Interviewer: This site on a GNAT family N-acetyltransferase mixes small nonpolar side chains with arginines and glutamates. How can a binder cover the greasy parts while accommodating both charges?

The target is: MRIERPASVRQIVAAAGLFDAPPRREWAQEFLSAQGHHLFFAYEEEAGPEPVGFISGVETVHPDKGREMFLYELGVAGPYRRRGVARALIRALAGLAREHGCYGMWVGVDPENEPALAAYRSAGGVVDGPCTVVDWDLSDDTDDTDDAPAADPADGTR

The starting 85-residue minibinder is: SNMTYEEKIVSAMKIVEEVYHMLKAGKSFDEIMAYISEQMSFEDAEALEIVVEEAEKLFNFTFTDEQREVLKQVVEKLKEKLAAN

Here is the predicted structure of the unmutated complex.
């Protein structure tokens, strides 16, 4: 197993099957240019050139606490689940966070997502919950009043 | 064509992934080129350029000397097709 940071927009877009939605060229470009935004791909020799998993994180700086890593997304292709791919990706991001002087790393996870919880625990994560997600839909505010279609957020449960 | 640039990248990666498995299975140059020609048009220079670039990365994988020679021939042929655009 090999874990690498993507060097190009093309590498990110090529991994579209791992993301919840297809990466956009402009957003991938912005991500690669942004300080404190991190992405790792995992590769298996037998799987070929496509990555089998990914992790992303964002560094946040708090004026009273310092630097912290937010684990934003973690995904592993179905055939490669339960092979330590998620654990290795988590360790790679945690290692980077430690290198950058982050005091900690955290992730929000659905309490029913047992595979993710098992992966986080196996990488040394300590469950500290629950918490409530509060969500604002800002995706089309400028268009809602003027005939443009609105994005429909998931109702009330986040 | 109707494909976006992003869709061409995703298509190219799927093609190259299958080429990887065909090489590992010991498929011939002719079999691999037939597969590629079934999956894409060599007249689409943008799509072909992406396939060439992704196929070149296969040299970083473990292959037998015979498989590496087949890969080399495939990449050279695709570059010839690209240059003909």

Designer: Its first helix lies across target V13, A14 and P49, its third offers glutamates to target R10, and a loop reaches target E45. All structures and binding effects here are computed predictions, not experimental measurements.

Interviewer: What happens with Y5D, M13T and H21R in the binder's first helix?

Designer: The variant ranks lower than the start. Originally, Y5 hydrogen-bonds to target R10 and leans against R25, M13 covers target A14, P49 and E50, and H21 grazes the surface. Shortening the first two plausibly loses coverage, but no reliable pose emerges.

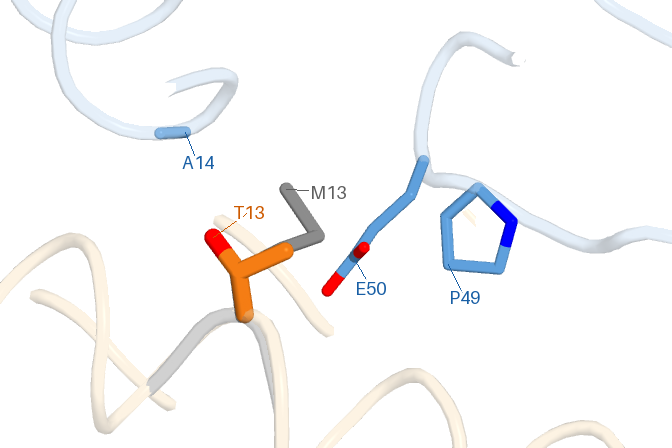
M13T is overlaid on the starting pose, with the old side chain gray, the new one orange and target A14, P49 and E50 blue. Dashes in these pictures mark polar contacts in a single prediction; the text goes by what most predictions agree on, which may be fewer bonds.

Interviewer: And Y5F, E49I and K57R?

Designer: The calculation disfavors them. Phenylalanine lacks Y5's hydroxyl, and isoleucine cannot keep E49's salt bridge to target R10, while K57 has no regular partner. Losing polar contacts may matter, though the new arrangement is uncertain.

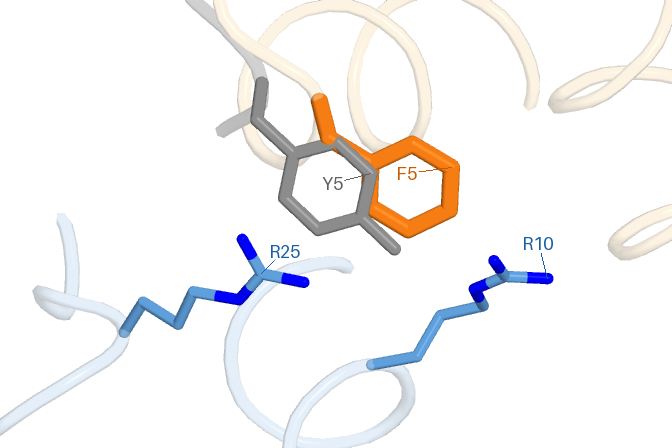
Y5F is overlaid on the starting pose beside target R10 and R25.

Interviewer: What about Y5L alone?

Designer: Predicted affinity decreases. Leucine cannot reproduce tyrosine's hydrogen bond to target R10, which may matter in this starting background. Its own contacts are unresolved.

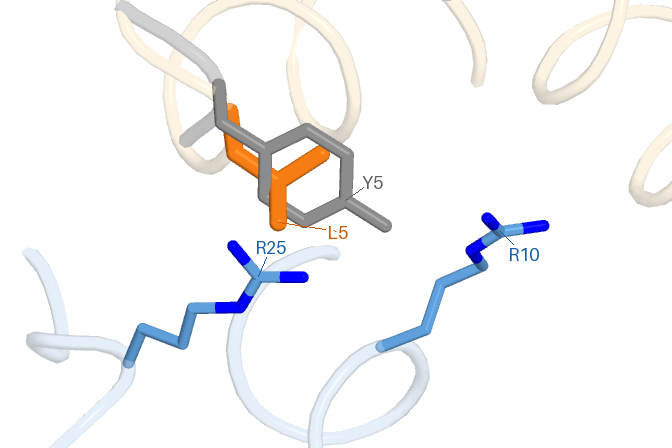
Y5L appears on the starting pose near target R10 and R25.

Interviewer: How do M13H, I50T and E54A fare?

Designer: Their predicted effect is negative, with no dependable placement. Histidine puts a polar ring where flexible methionine meets target A14 and P49. Binder I50 and E54, on helix 3, only brush target R10, but could share responsibility.

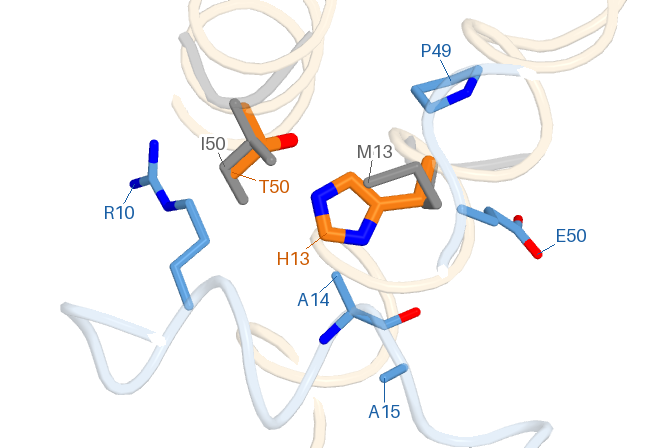
M13H and I50T are overlaid near target R10, A14, P49 and E50.

Interviewer: What does V16A do?

Designer: It ranks lower. This first-helix valine only skims target P49, and the variant's pose is unclear, so direct contacts explain little.

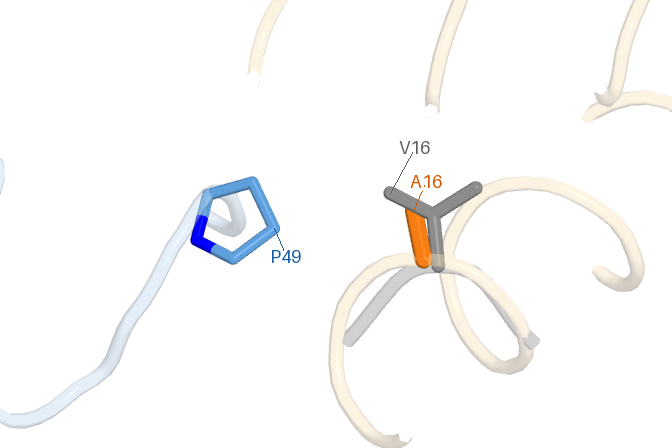
V16A is superimposed on the starting pose beside target P49.

Interviewer: And E17Y, E54Q and F61M?

Designer: Together they are predicted to be damaging. Two negative charges go, near target E50 and R10, along with the loop's F61 ring against target G48 and P49. The ring may be the costly loss, but there is no trustworthy pose to confirm that.

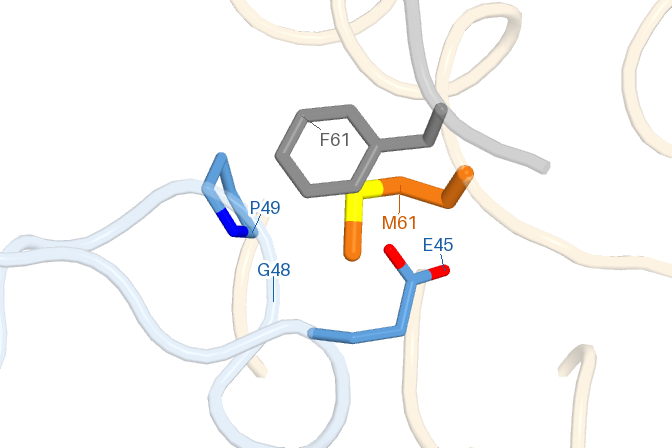
F61M is shown with target E45, G48 and P49.

Interviewer: What about E17T, Y35F and T62N?

Designer: Predicted affinity increases greatly, making this the current lead. Binder E17 sits close to the like-charged target E50, whereas T17 hydrogen-bonds to it and still touches P49. N62 keeps T62's hydrogen bonds to target E45, and position 35, on helix 2, has no steady contact either way. Exchanging repulsion for a hydrogen bond is a likely explanation, though no change is isolated.

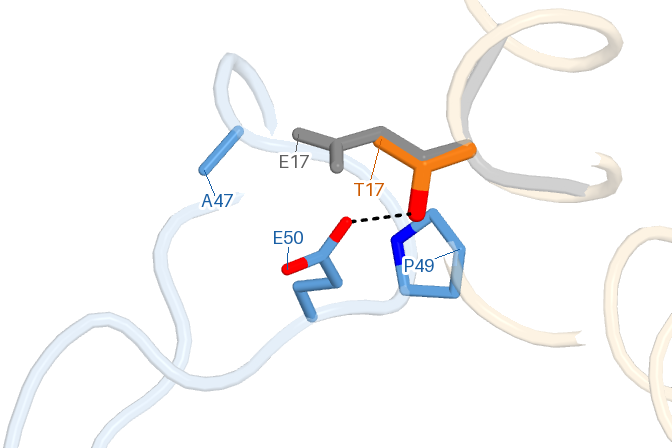
E17T is shown with target A47, P49 and E50.

Interviewer: From there, how do Y20T, K24R and F61Q compare?

Designer: They rank far lower, without a settled pose. In the current lead, Y20 and F61 both rest against target G48 and P49, Y20 hydrogen-bonds to the target E45 backbone, and K24 is marginal. Flat rings suit glycine and proline surfaces, which smaller polar replacements probably cover poorly.

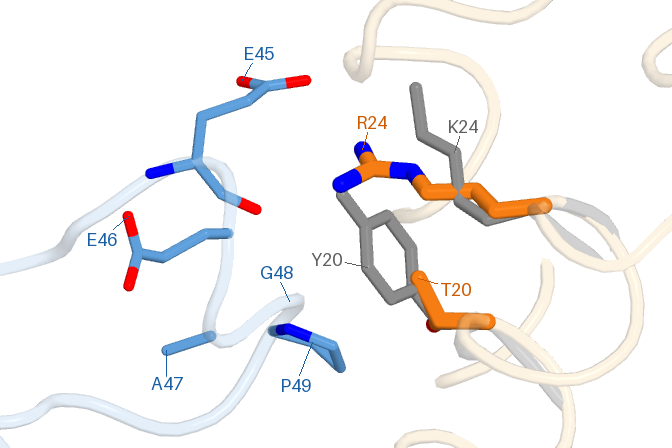
Y20T and K24R are overlaid beside target residues E45 through P49.

Interviewer: Suppose F61Q comes with V10D instead?

Designer: That pair is strongly disfavored. Besides removing the ring, it places a charge where binder V10 meets the nonpolar target V13. Either could hurt, and the new contacts cannot be assigned.

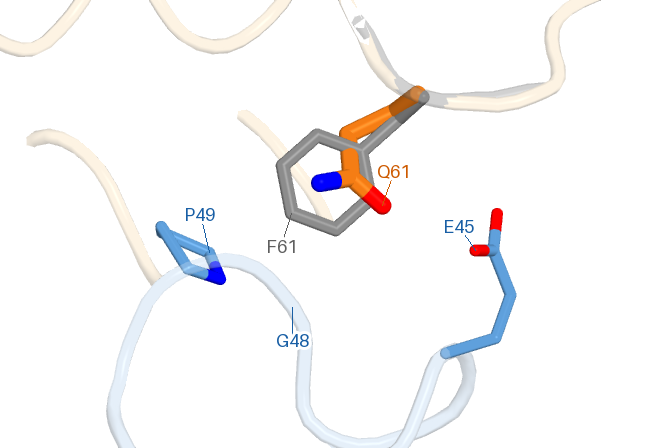
F61Q appears on the lead's pose near target E45, G48 and P49.

Interviewer: What follows from I9E, E49S and I50L?

Designer: The variant ranks lower. Binder I9 nestles among target R10, V13 and A14. E9 gains salt bridges to target R10 and R25 but loses A14, and binder E6 loses its hydrogen bond to the R25 backbone. Position 50 still touches target R10, while position 49 is already disengaged in the current lead. The new salt bridges apparently fail to repay the lost fit.

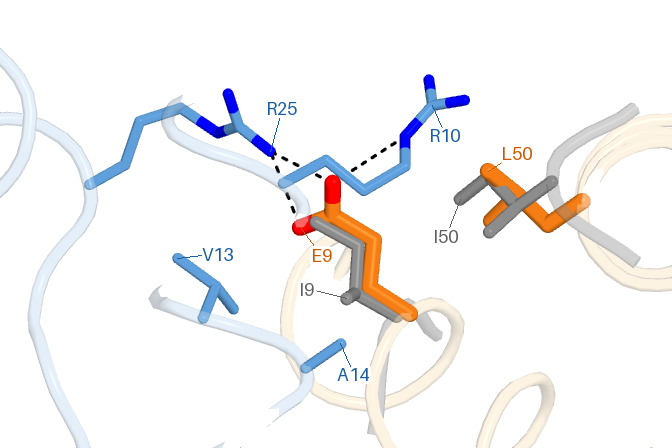
I9E and I50L are shown with target R10, V13, A14 and R25.

Interviewer: And V10A, E54R and F61Y?

Designer: Predicted affinity decreases sharply. Alanine offers less surface to target V13, arginine brings positive charge near target R10, and tyrosine adds a hydroxyl by target G48 and P49. With the pose undetermined, all remain suspects.

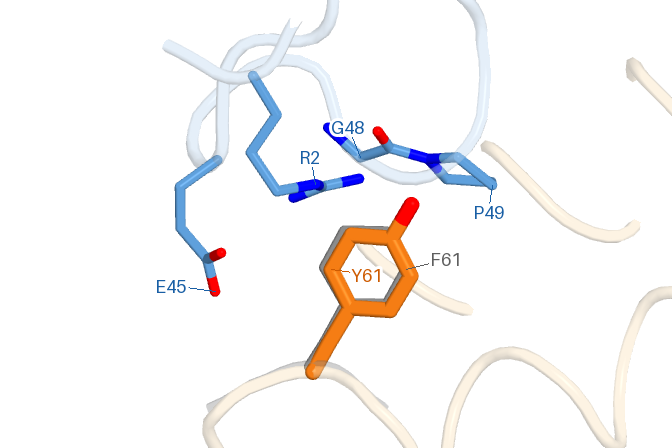
F61Y is overlaid near target R2, E45, G48 and P49.

Interviewer: What does Y5L do in the current lead?

Designer: Here it ranks higher and is carried forward. Leucine keeps the contact with target R25 and gives up the hydrogen bond to R10, which does not itself explain a gain. Since the same change is disfavored in the starting design, its value depends on the surrounding sequence.

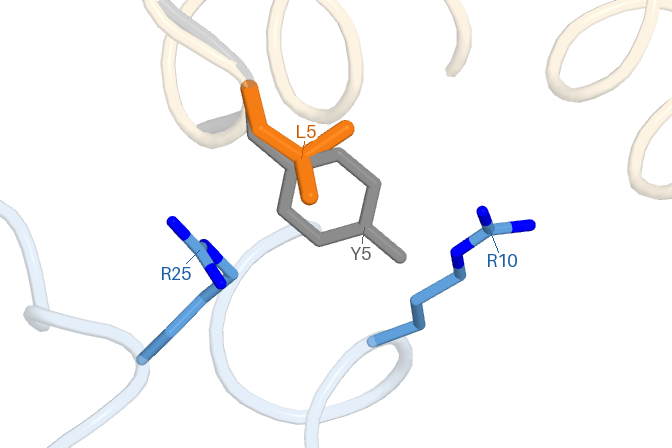
Y5L is shown with target R10 and R25.

Interviewer: How about S11L with N62T?

Designer: The predicted effect is strongly negative, leaving no convincing pose. Binder S11 has no regular target contact, while N62 lies against target E45 and makes a backbone hydrogen bond. Threonine also bonds to E45 in the starting design, so contacts alone do not explain the drop.

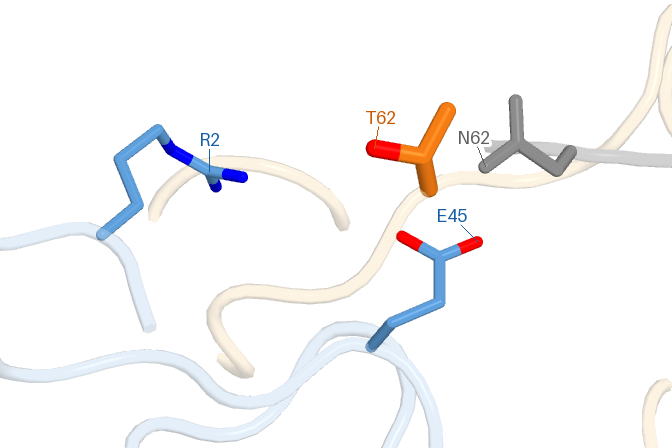
N62T is superimposed on the lead's pose by target R2 and E45.

Interviewer: And L5W with E49Q?

Designer: The calculation favors this variant, which becomes the current lead. Where leucine reaches only target R25, tryptophan spans V9, R10 and R25. Q49 stays disengaged. Elsewhere, target R10 gains a backbone hydrogen bond from binder I50, packing from E53 and a salt bridge from E54, while binder E6 loses its salt bridge to target R25. A broad ring against arginines plausibly helps, though Q49 may contribute indirectly.

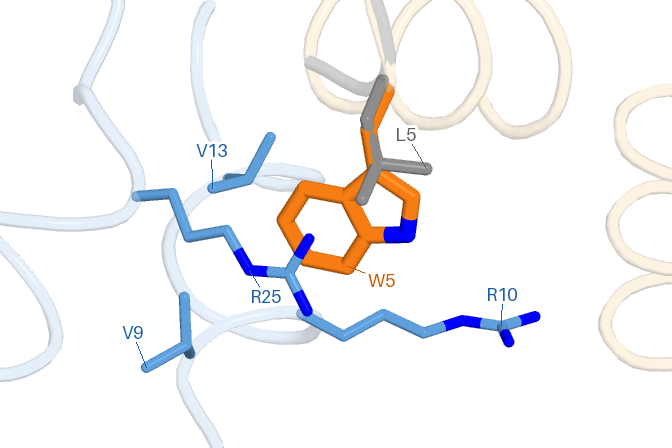
L5W is shown with target V9, R10, V13 and R25.

Interviewer: What happens with W5Q, V10R and Y20H?

Designer: They are predicted to be highly damaging. The tryptophan surface disappears, a long cation replaces V10, now against target A16, and a smaller ring replaces Y20 beside target G48 and P49. Lost nonpolar coverage is a reasonable guess, as the bound geometry is uncertain.

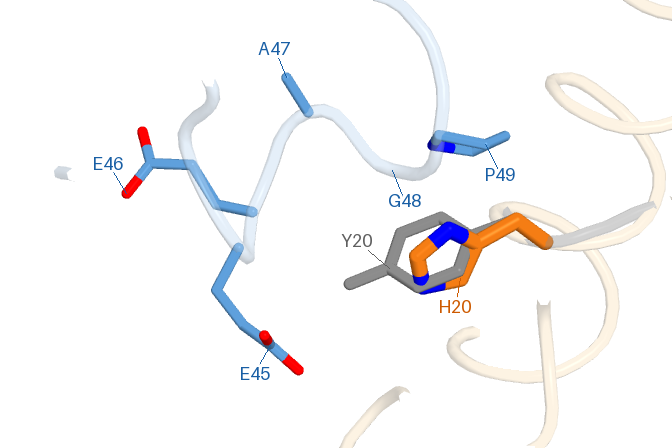
Y20H is overlaid beside target residues E45 through P49.

Interviewer: And E6Q alone?

Designer: It ranks lower. Like glutamate, Q6 touches target V13 and R25 and hydrogen-bonds to the R25 backbone. It also reaches target R24 and removes a like-charge pairing with E26, so the contacts leave the loss unexplained. Perhaps negative charge is useful near those arginines.

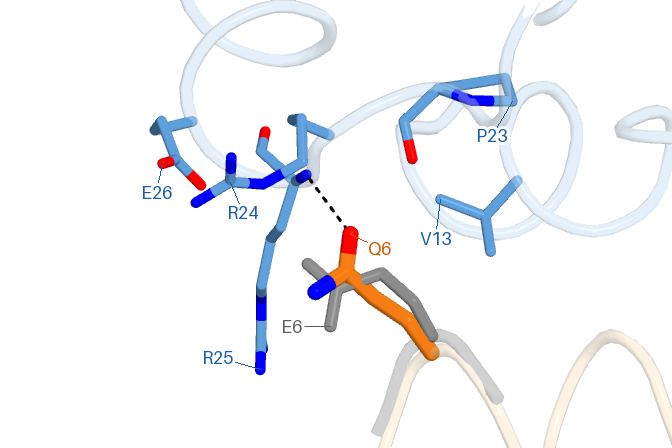
E6Q is shown with target V13, R24, R25 and E26.

Interviewer: Which design ranks highest overall?

Designer: The one carrying Y5W, E17T, Y35F, E49Q and T62N, which ranks far above the start and has a confidently predicted interface.

Its sequence is: SNMTWEEKIVSAMKIVTEVYHMLKAGKSFDEIMAFISEQMSFEDAEALQIVVEEAEKLFNFNFTDEQREVLKQVVEKLKEKLAAN

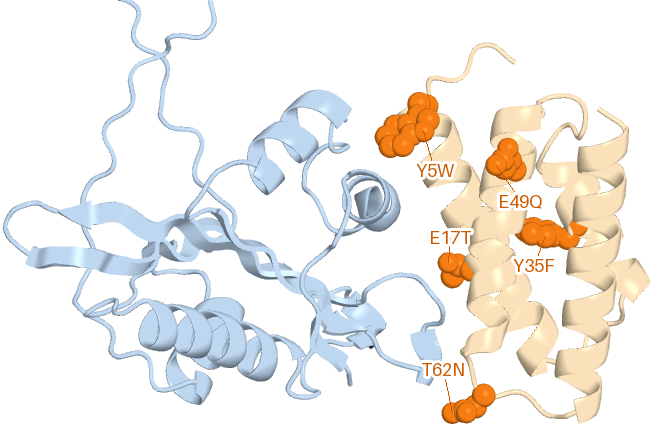
The final complex shows the target in pale blue and the binder in pale orange, with side chains that differ from the start as orange spheres.

Interviewer: So what does this target want from a binder?

Designer: The predictions favor a nonpolar face on helix 1, with W5 against target R10 and R25, and I9, V10 and M13 over the patch around target V13 and A14. They favor binder rings Y20 and F61 against target G48 and P49, with L58 alongside. Around these, the preferred design has neutral hydrogen-bonding partners for target glutamates, T17 for E50 and N62 for E45, and acids near target arginines, E53 and E54 by R10 and E6 by R25.

Variants that shrink or charge the central nonpolar patch, replace the rings at 20 and 61, trim V16 or neutralize E6 are disfavored. Much of that evidence comes from grouped changes, and position 5 shows that a preference can reverse when the rest of the binder changes.